Mutating an antibody Fv against a Capnocytophaga DUF4325 protein

The target is a DUF4325 domain-containing protein from Capnocytophaga, possibly just one domain of it: METKKQHLIVKNIIDSDLAVSSDDGKKVYQAIVEALRRENIVELDFQGITIVITAFLNMAIGKLYQDFKGDFLNLHLKLVNVDDKDKALFKMVATYAKEYFANQEAFEQAVEEIL

The starting Fv, with each chain numbered sequentially: VH: EVQLQQSGPELVKPGASVKMSCKASGYFFPLYYMHWVKQKPGQGLEWIGYIIPFNGDTKYNEKFKGKATLTSDKSSSTAYMELSSLTSEDSAVYYCARGEVFDYWGQGTLVTVSA VL: DIVMTQSPATLSVTPGDRVSLSCRASQSISKYLHWYRQKSHESPRLLIKYAKLLSSGIPSRFSGSGSGSDFTLSINSVEPEDVGVYYCQNFVDFRVTFGSGTKLEIK

The predicted pose of the binder on its target:
């Protein structure tokens, strides 16, 4: 099966230029998960988005680390057209979520091995 | 459910210091701005500053530089504000609130400065 | 610093009235304008974010408009529970400013 590239435009998914709610973050998350479970490469495009805040990014991007390993996301999820003013927030969200869910998964695996 | 639980009321003497807390639950505490806001009895809202617990970055309203010190503890999901050199002008309710928009607020901490 | 001017200072209305509250910024803040209501002895509550977007759980009788420096909060049919002080607020360039508030009361 060939790996395909999907281009997801955030503005079209949320029908807004304001990425400022958890509910809209969930819509983006669901679109990404669907593509990633088919092992497609996702290009997530922020063209036309004027405001991005933590509540949106935690749901849209941060939650992905619950379902996928960071190395897999590094290879299969590409963020494009992120405004320079927002890049630090994106990095902070991804860094924290990667560490948080990695620790949770390691704990759960250790418990299963003991039992 | 997101909650911000603030420490109880403080009765303090002029010249002393007070340190109050805001304990967060139900969200990724380090990723959100934590703001502090002052409200004197019967008066409006006055922004003190914020902290970003992820990296400890702070920003203060110029009026409160030297008066307020903001810190946080990621392991306990708790933000702190210390007020120094207290005077009667510091008698107020102090709120914590999170985010780029203040979508959740603590219940307030009453500080009374009395000789 | 950006000055936020709210008017009127007090607004006395009858239930069912349509009301409009004004907030003016001393310079353009684009759409970085938020509205809060504070009921007596309570914490403020977010009503509207980014000038126009209702916060979760806020009744549709509330609406916001404006961009740049002039903003309006509207309530299309005031209810007794809407009594309180309404604050506009901006968060631009890592600084936060509140307006002085508009007190809404029922006759």
């Amino acid at each position: 099966m060939e790996t395909k590239k999907q281009h997801l435009i955030v503005k079209n998914i949320i029908d807004s230029d304001l990425a400022v709610s958890s509910d809209d973050g969930k819509k983006v998350y669901q679109a990404i998960v669907e593509a990633l479970r088919r092992e497609n490469i996702v290009e997530l495009d922020f063209q036309g988005i004027t405001i991005v805040i933590t509540a949106f990014l935690n749901m849209a991007i941060g939650k992905l680390y619950q379902d996928f390993k960071g190395d897999f996301l590094n290879l299969h999820l590409k963020l494009v057209n992120v405004d320079d003013k927002d890049k630090a927030l994106f990095k902070m969200v991804a860094t924290y979520a990667k560490e948080y869910f990695a620790n949770q998964e390691a704990f759960e695996q250790a418990v299963e091995e003991i039992l | 459910e997101v909650q911000l639980q603030q420490s109880g009321p403080e009765l303090v003497k002029p010249g002393a210091s007070v340190k109050m807390s805001c304990k967060a639950s139900g969200y990724f505490f380090p990723l959100y701005y934590m703001h502090w806001v002052k409200q004197k009895p019967g008066q409006g809202l006055e922004w003190i500053g914020y902290i970003i617990p992820f990296n400890g970055d702070t920003k203060y309203n110029e009026k409160f530089k030297g008066k307020a010190t903001l810190t946080s503890d990621k392991s306990s999901s708790t933000a702190y504000m210390e007020l120094s050199s207290l005077t009667s002008e510091d008698s107020a309710v102090y709120y914590c609130a999170r985010g780029e928009v203040f979508d959740y607020w603590g219940q307030g901490t009453l500080v009374t400065v009395s000789a | 610093d950006i000055v936020m001017t709210q008017s009127p200072a007090t607004l006395s209305v009858t239930p069912g009235d349509r009301v409009s509250l004004s907030c003016r910024a001393s310079q353009s803040i684009s759409k970085y304008l938020h509205w809060y209501r504070q009921k007596s002895h309570e914490s403020p509550r977010l009503l509207i974010k980014y000038a126009k977007l209702l916060s979760s759980g806020i009744p549709s009788r509330f609406s916001g408009s404006g961009s740049g420096s002039d903003f309006t909060l509207s309530i299309n049919s005031v209810e007794p529970e809407d009594v309180g002080v309404y604050y506009c607020q901006n968060f631009v360039d890592f600084r936060v400013t509140f307006g002085s508030g508009t007190k809404l009361e029922i006759k």

All structures here are computer models, and every effect on binding is predicted from them rather than measured.

Trial 1. Heavy F54K/light Y32F/light L53R is predicted to bind far worse than the starting design. In the parent, heavy Phe54 lies against target Met92, Thr95 and Tyr96, light Tyr32 against target Ile51, and light Leu53 against target Leu18. The variant has no reliable pose, but placing two charges on largely nonpolar surfaces is a plausible cause.

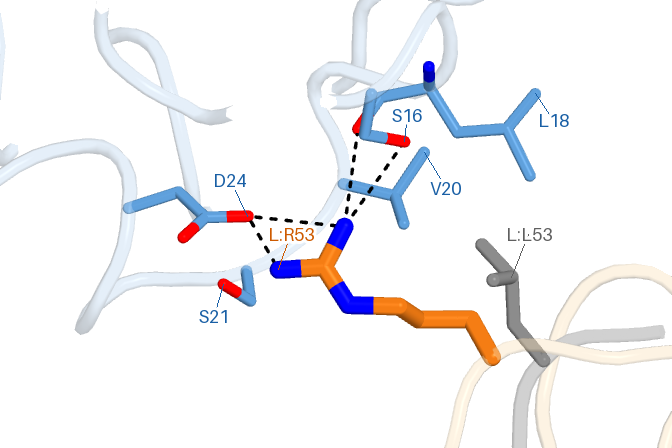
Light L53R near target Leu18, Val20, Ser21 and Asp24, with the old side chain gray, the new one orange and target residues blue. Each close-up shows one of several predicted models, with close polar atoms joined by dashes; a bond that most other predictions lack is treated as absent in the text.

Trial 2. Heavy F28L/light K52Y/light L53I is predicted to bind better and becomes the parent. Heavy Leu28 keeps the phenylalanine's contacts with target Tyr96 and Tyr100. Light Lys52 had no stable partner, whereas Tyr52 joins light Ile53 against target Leu18. Fuller burial of that loop leucine may help, although the three mutations cannot be separated.

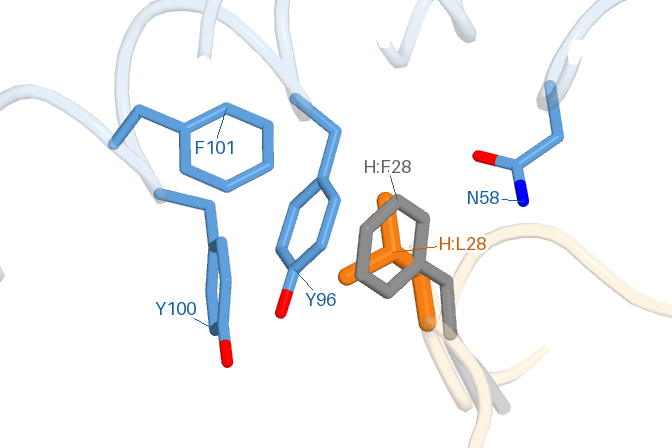
Heavy F28L beside target Tyr96, Tyr100 and Phe101.

Trial 3. With heavy P30S/light Y50R, the Fv is predicted to bind much worse, so the parent stays. Heavy Pro30 rests on target Tyr96, and light Tyr50 covers target Val20, Ile51 and Ile53. No trustworthy pose emerges. Arginine probably suits that aliphatic cluster poorly, and serine gives up proline's rigidity and nonpolar ring.

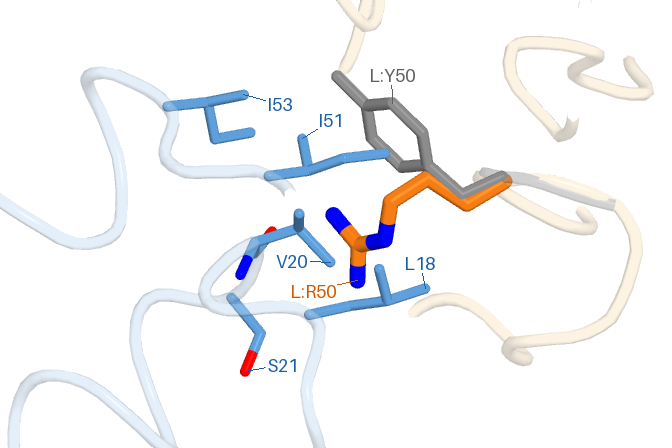
Light Y50R, overlaid on the parent's pose, with target Val20, Ile51 and Ile53.

Trial 4. Heavy F54Y/light I53L/light F91D is predicted to bind far worse and is dropped. The contacts do not explain why: heavy Tyr54 still meets target Met92 and Tyr96, light Leu53 still meets target Leu18, and heavy Leu31 even adds target Asn58. Light position 91 has no lasting target contact in either form, so an aspartate there might disturb the Fv itself.

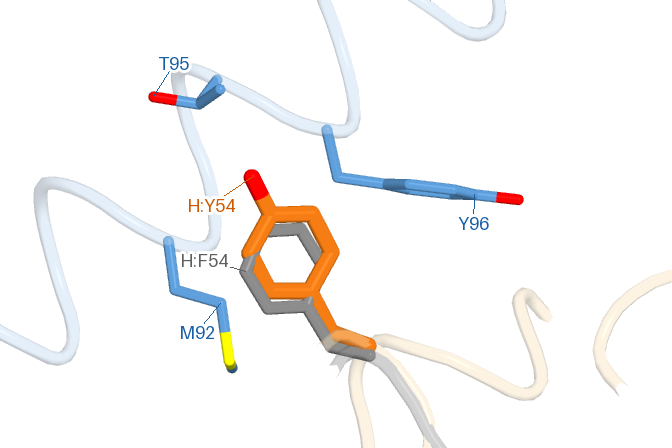
Heavy F54Y with target Met92, Thr95 and Tyr96.

Trial 5. The variant heavy L28W/heavy P30K/light I53L is predicted to bind much worse, leaving the parent unchanged. Heavy Trp28 abandons target Tyr96 and Tyr100 for Asn58, Lys63 and Phe101, while heavy Lys30 trades target Tyr96 for Tyr100. Light Leu53 keeps target Leu18, but light Lys49 loses its hydrogen bond to the target Val20 backbone. The larger CDR-H1 side chains may unseat the Fv.

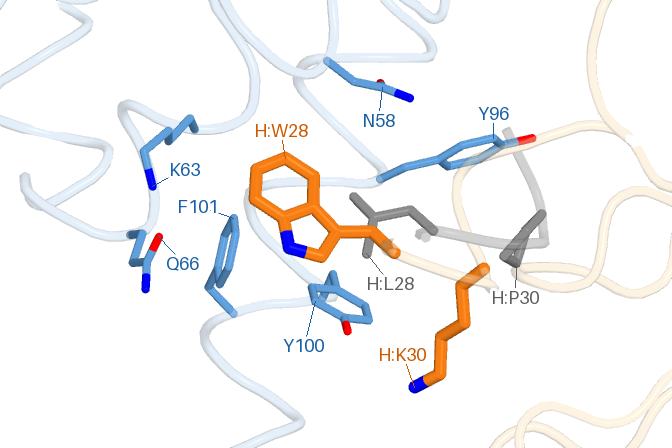
Heavy L28W/P30K among target Asn58, Lys63, Tyr96, Tyr100 and Phe101.

Trial 6. Heavy F54Y/heavy V101D/light I53L is predicted to bind far worse and is set aside. Heavy position 54 keeps target Tyr96 but loses Met92, and light Leu53 stays on target Leu18. Heavy Val101 had no regular contact, while Asp101 grazes target Val20 and Ile53, probably a costly place to desolvate a carboxylate. Light I53L is common to trials 4 to 6, so it may also contribute.

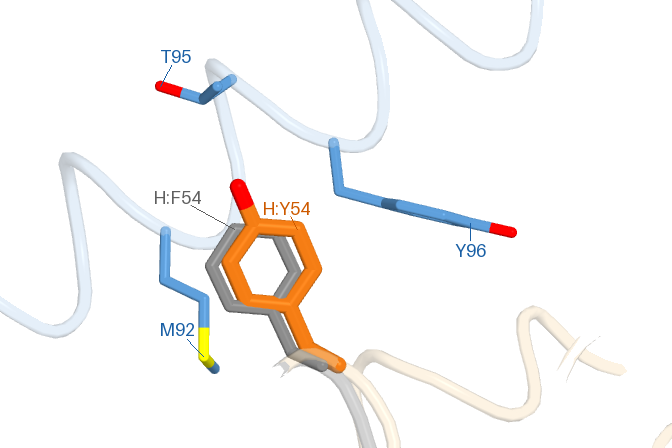
Heavy F54Y alongside target Met92, Thr95 and Tyr96.

Trial 7. For light Y50F/I53R, the Fv is predicted to bind much worse, and the parent stands. Light Phe50 retains the tyrosine's three aliphatic partners. Light Arg53 leaves target Leu18 to form a hydrogen bond with Ser21 and a salt bridge with Asp24. Meanwhile heavy Leu28 loses target Tyr96, and heavy Leu31 exchanges target Met92 and Val93 for Asn58. The new polar bonds apparently cannot repay the lost packing.

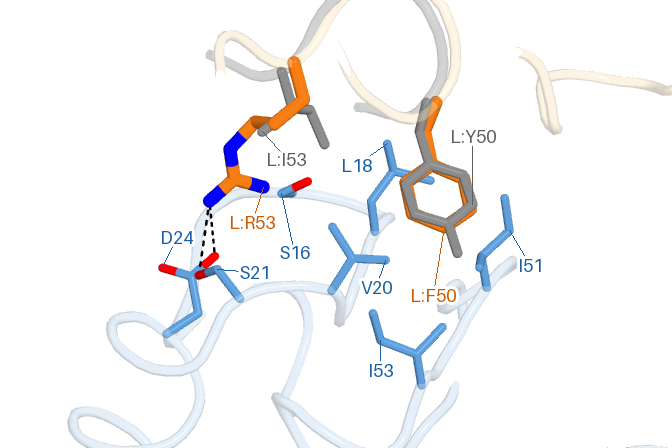
Light Y50F/I53R with target Leu18, Val20, Ser21, Asp24, Ile51 and Ile53.

Trial 8. Heavy L31T/heavy E100W/light Y50V is predicted to bind far worse and is discarded. In the parent, heavy Leu31 fits against target Met92, Val93 and Tyr96, and heavy Glu100 hydrogen-bonds to both the backbone and side chain of target Thr54. The variant's pose is uncertain. Tryptophan cannot accept those bonds, and threonine and valine probably fall short of the surfaces that heavy Leu31 and light Tyr50 cover.

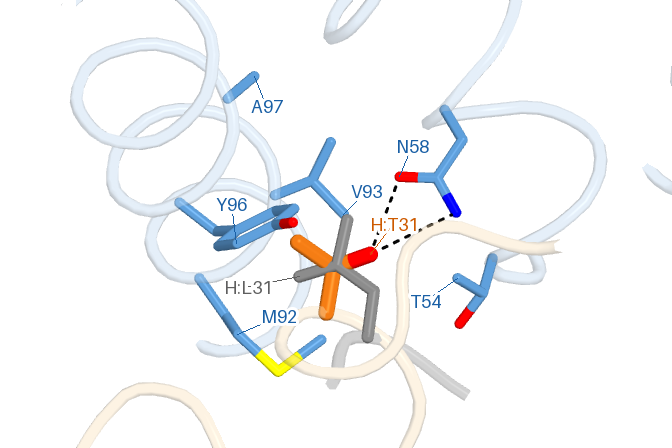
Heavy L31T near target Asn58, Met92, Val93 and Tyr96.

Trial 9. Heavy L28M/heavy L31W/light Y52L is predicted to bind much worse, so it is not kept. The pose moves. Heavy Trp31 spreads over target Asn58, Gly62, Tyr96, Ala97, Tyr100 and Phe101 but leaves Met92 and Val93. Heavy Met28 swaps target Tyr96 for Phe101, and light Leu52 no longer holds target Leu18. Heavy Tyr32 and Phe54 lose target Thr54 and Met92, respectively. The indole seems too bulky for the leucine's site.

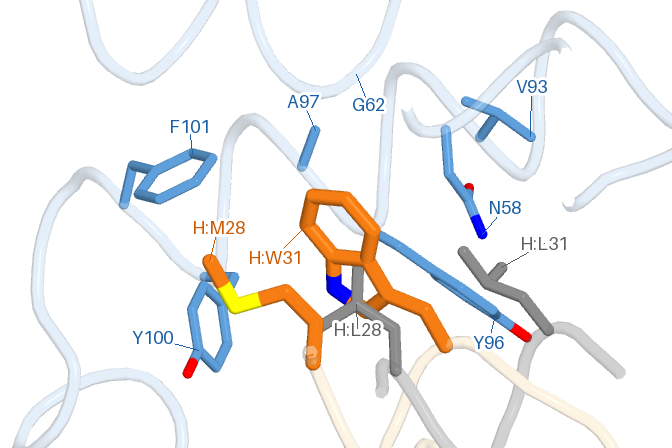
Heavy L28M/L31W among target Asn58, Gly62, Tyr96, Ala97, Tyr100 and Phe101.

Trial 10. The combination heavy F54Y/light S55D/light F91T is predicted to bind better and replaces the parent. Heavy Tyr54 preserves the packing against target Met92 and Tyr96, and neither light position contacts the target consistently before or after, so the contacts leave the gain unexplained. Since F54Y is acceptable here, the losses in trials 4 and 6 more likely come from its companions.

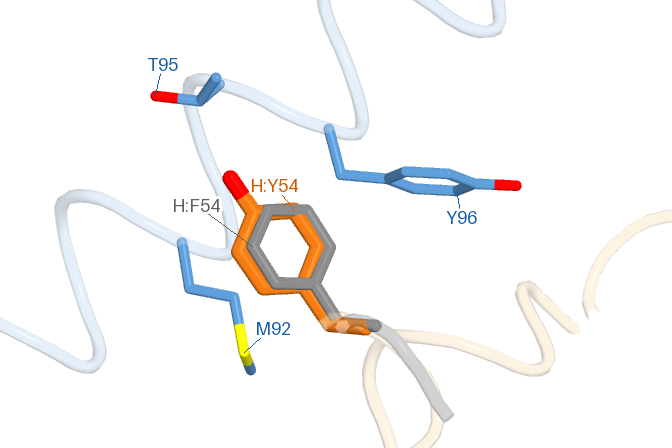
Heavy F54Y next to target Met92, Thr95 and Tyr96.

Trial 11. Heavy L31Y/heavy Y54D/light Y32N is predicted to bind far worse, and the parent is retained. Heavy Tyr31 keeps target Met92 and Tyr96 but misses Val93. Heavy Asp54 loses target Tyr96 and only brushes Met92, light Asn32 scarcely reaches target Ile51, and heavy Glu100 packs less against target Thr54. Short polar side chains appear unable to replace the two rings.

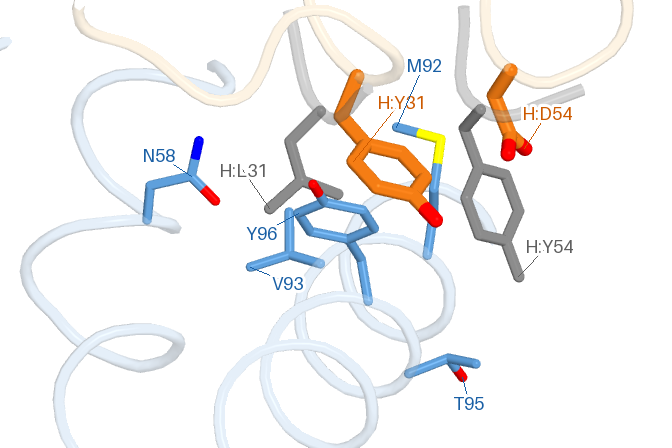
Heavy L31Y/Y54D with target Met92, Val93, Thr95 and Tyr96.

Trial 12. With heavy E100S/light K49H/light Y50I, the Fv is predicted to bind much worse, so nothing carries forward. The variant cannot be placed with confidence. Serine and histidine may be too short to preserve the hydrogen bonds from heavy Glu100 to target Thr54 and from light Lys49, a framework residue, to the target Val20 backbone. Isoleucine also offers the aliphatic cluster less surface than light Tyr50.

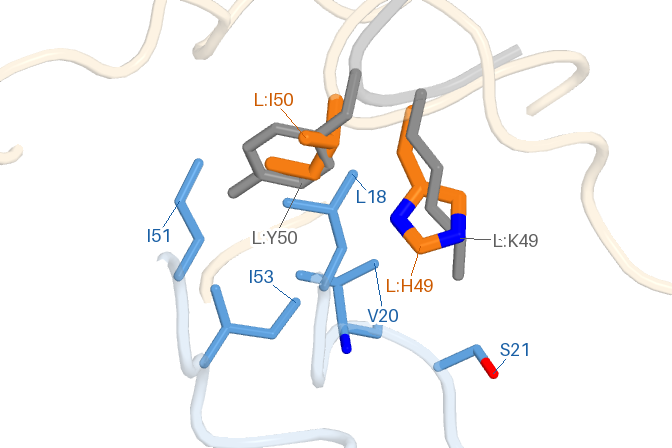
Light K49H/Y50I near target Val20, Ser21, Ile51 and Ile53.

Trial 13. Heavy E100S/heavy D103F/light K31D is predicted to bind far worse and is dropped. Again there is no dependable pose. In the parent, heavy Asp103 only skims target Ala55, and light Lys31 only skims target Asp17 and Leu18. Losing the glutamate's bonds to target Thr54 is a likely cost, though light Asp31 could also repel target Asp17.

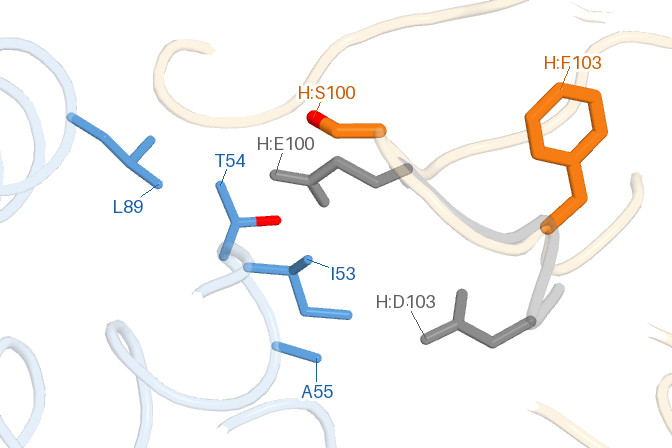
Heavy E100S/D103F, overlaid on the parent's pose, with target Ile53, Thr54 and Ala55.

Trial 14. Heavy L28I/I52L is predicted to bind better and becomes the parent. Heavy Ile28 adds target Phe101 to Tyr96 and Tyr100, and heavy Leu52 settles against target Met92, which the isoleucine hardly reached. The heavy Leu31 backbone gains a hydrogen bond to target Asn58, and heavy Tyr33 meets target Thr54. Both mutations merely move a branch point, which suggests a closer fit of shape.

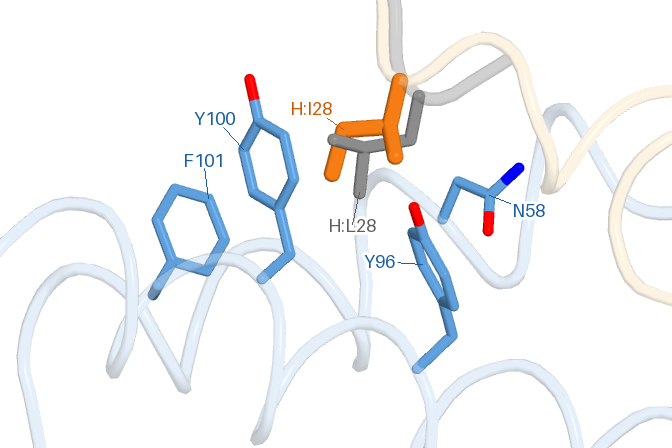
Heavy L28I beside target Asn58, Tyr96, Tyr100 and Phe101.

Trial 15. Heavy Y33F/heavy Y54R/light Y32F is predicted to bind much worse and is not adopted. Heavy Arg54 still lies along target Met92 and Tyr96, and light Phe32 keeps target Ile51. However, heavy Phe33 loses target Thr54, heavy Leu31 loses target Val93, and heavy Leu52 loses target Met92. The added charge or the missing hydroxyls may loosen the surrounding packing.

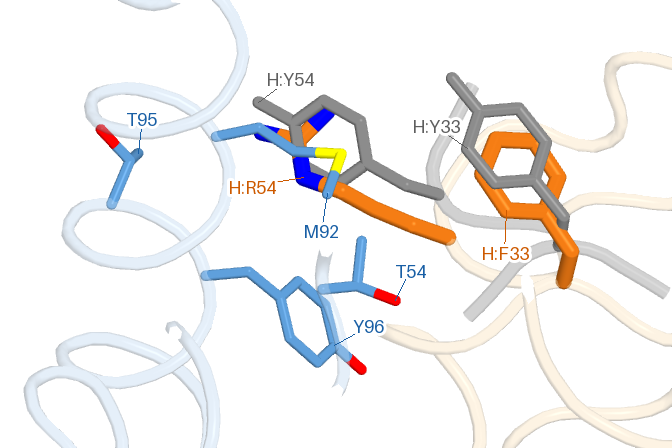
Heavy Y33F/Y54R with target Thr54, Met92, Thr95 and Tyr96.

The best design comes from trial 14. It carries heavy F28I/I52L/F54Y and light K52Y/L53I/S55D/F91T, has a confidently modelled interface, and is predicted to bind far better than the start.

Its sequence is: VH: EVQLQQSGPELVKPGASVKMSCKASGYIFPLYYMHWVKQKPGQGLEWIGYILPYNGDTKYNEKFKGKATLTSDKSSSTAYMELSSLTSEDSAVYYCARGEVFDYWGQGTLVTVSA VL: DIVMTQSPATLSVTPGDRVSLSCRASQSISKYLHWYRQKSHESPRLLIKYAYILDSGIPSRFSGSGSGSDFTLSINSVEPEDVGVYYCQNTVDFRVTFGSGTKLEIK

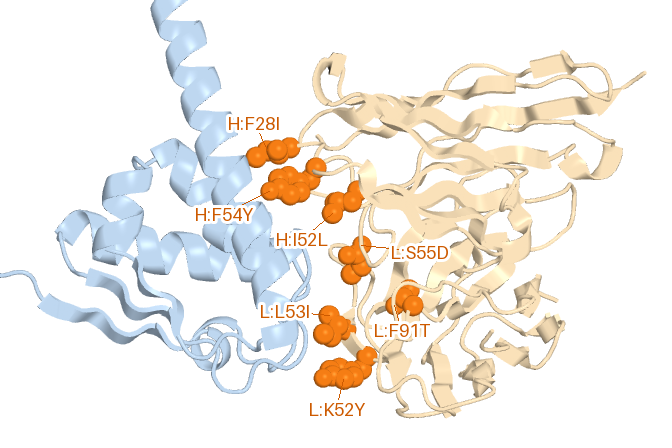
The final complex, with the target pale blue, the Fv pale orange and side chains that differ from the start as orange spheres.

Because mutations always come in groups, the preferences at single positions are inferences. On the target's helical face, from Met92 to Phe101, the predictions favor medium-sized nonpolar side chains: isoleucine at heavy 28, proline at heavy 30, and leucine at heavy 31 and 52, together with an aromatic ring at heavy 54. Around target Thr54, they favor keeping heavy Glu100 for its hydrogen bonds, with heavy Tyr32 and Tyr33 packed nearby.

On the target's loops, the predictions favor tyrosine at light 50 over Val20, Ile51 and Ile53, tyrosine at light 32 against Ile51, and light Tyr52 and Ile53 around Leu18, with light Lys49 bonded to the Val20 backbone. They disfavor tryptophan at heavy 28 or 31, small replacements for the interface rings or for heavy Glu100, and new charges on the nonpolar patches, even where a salt bridge can form.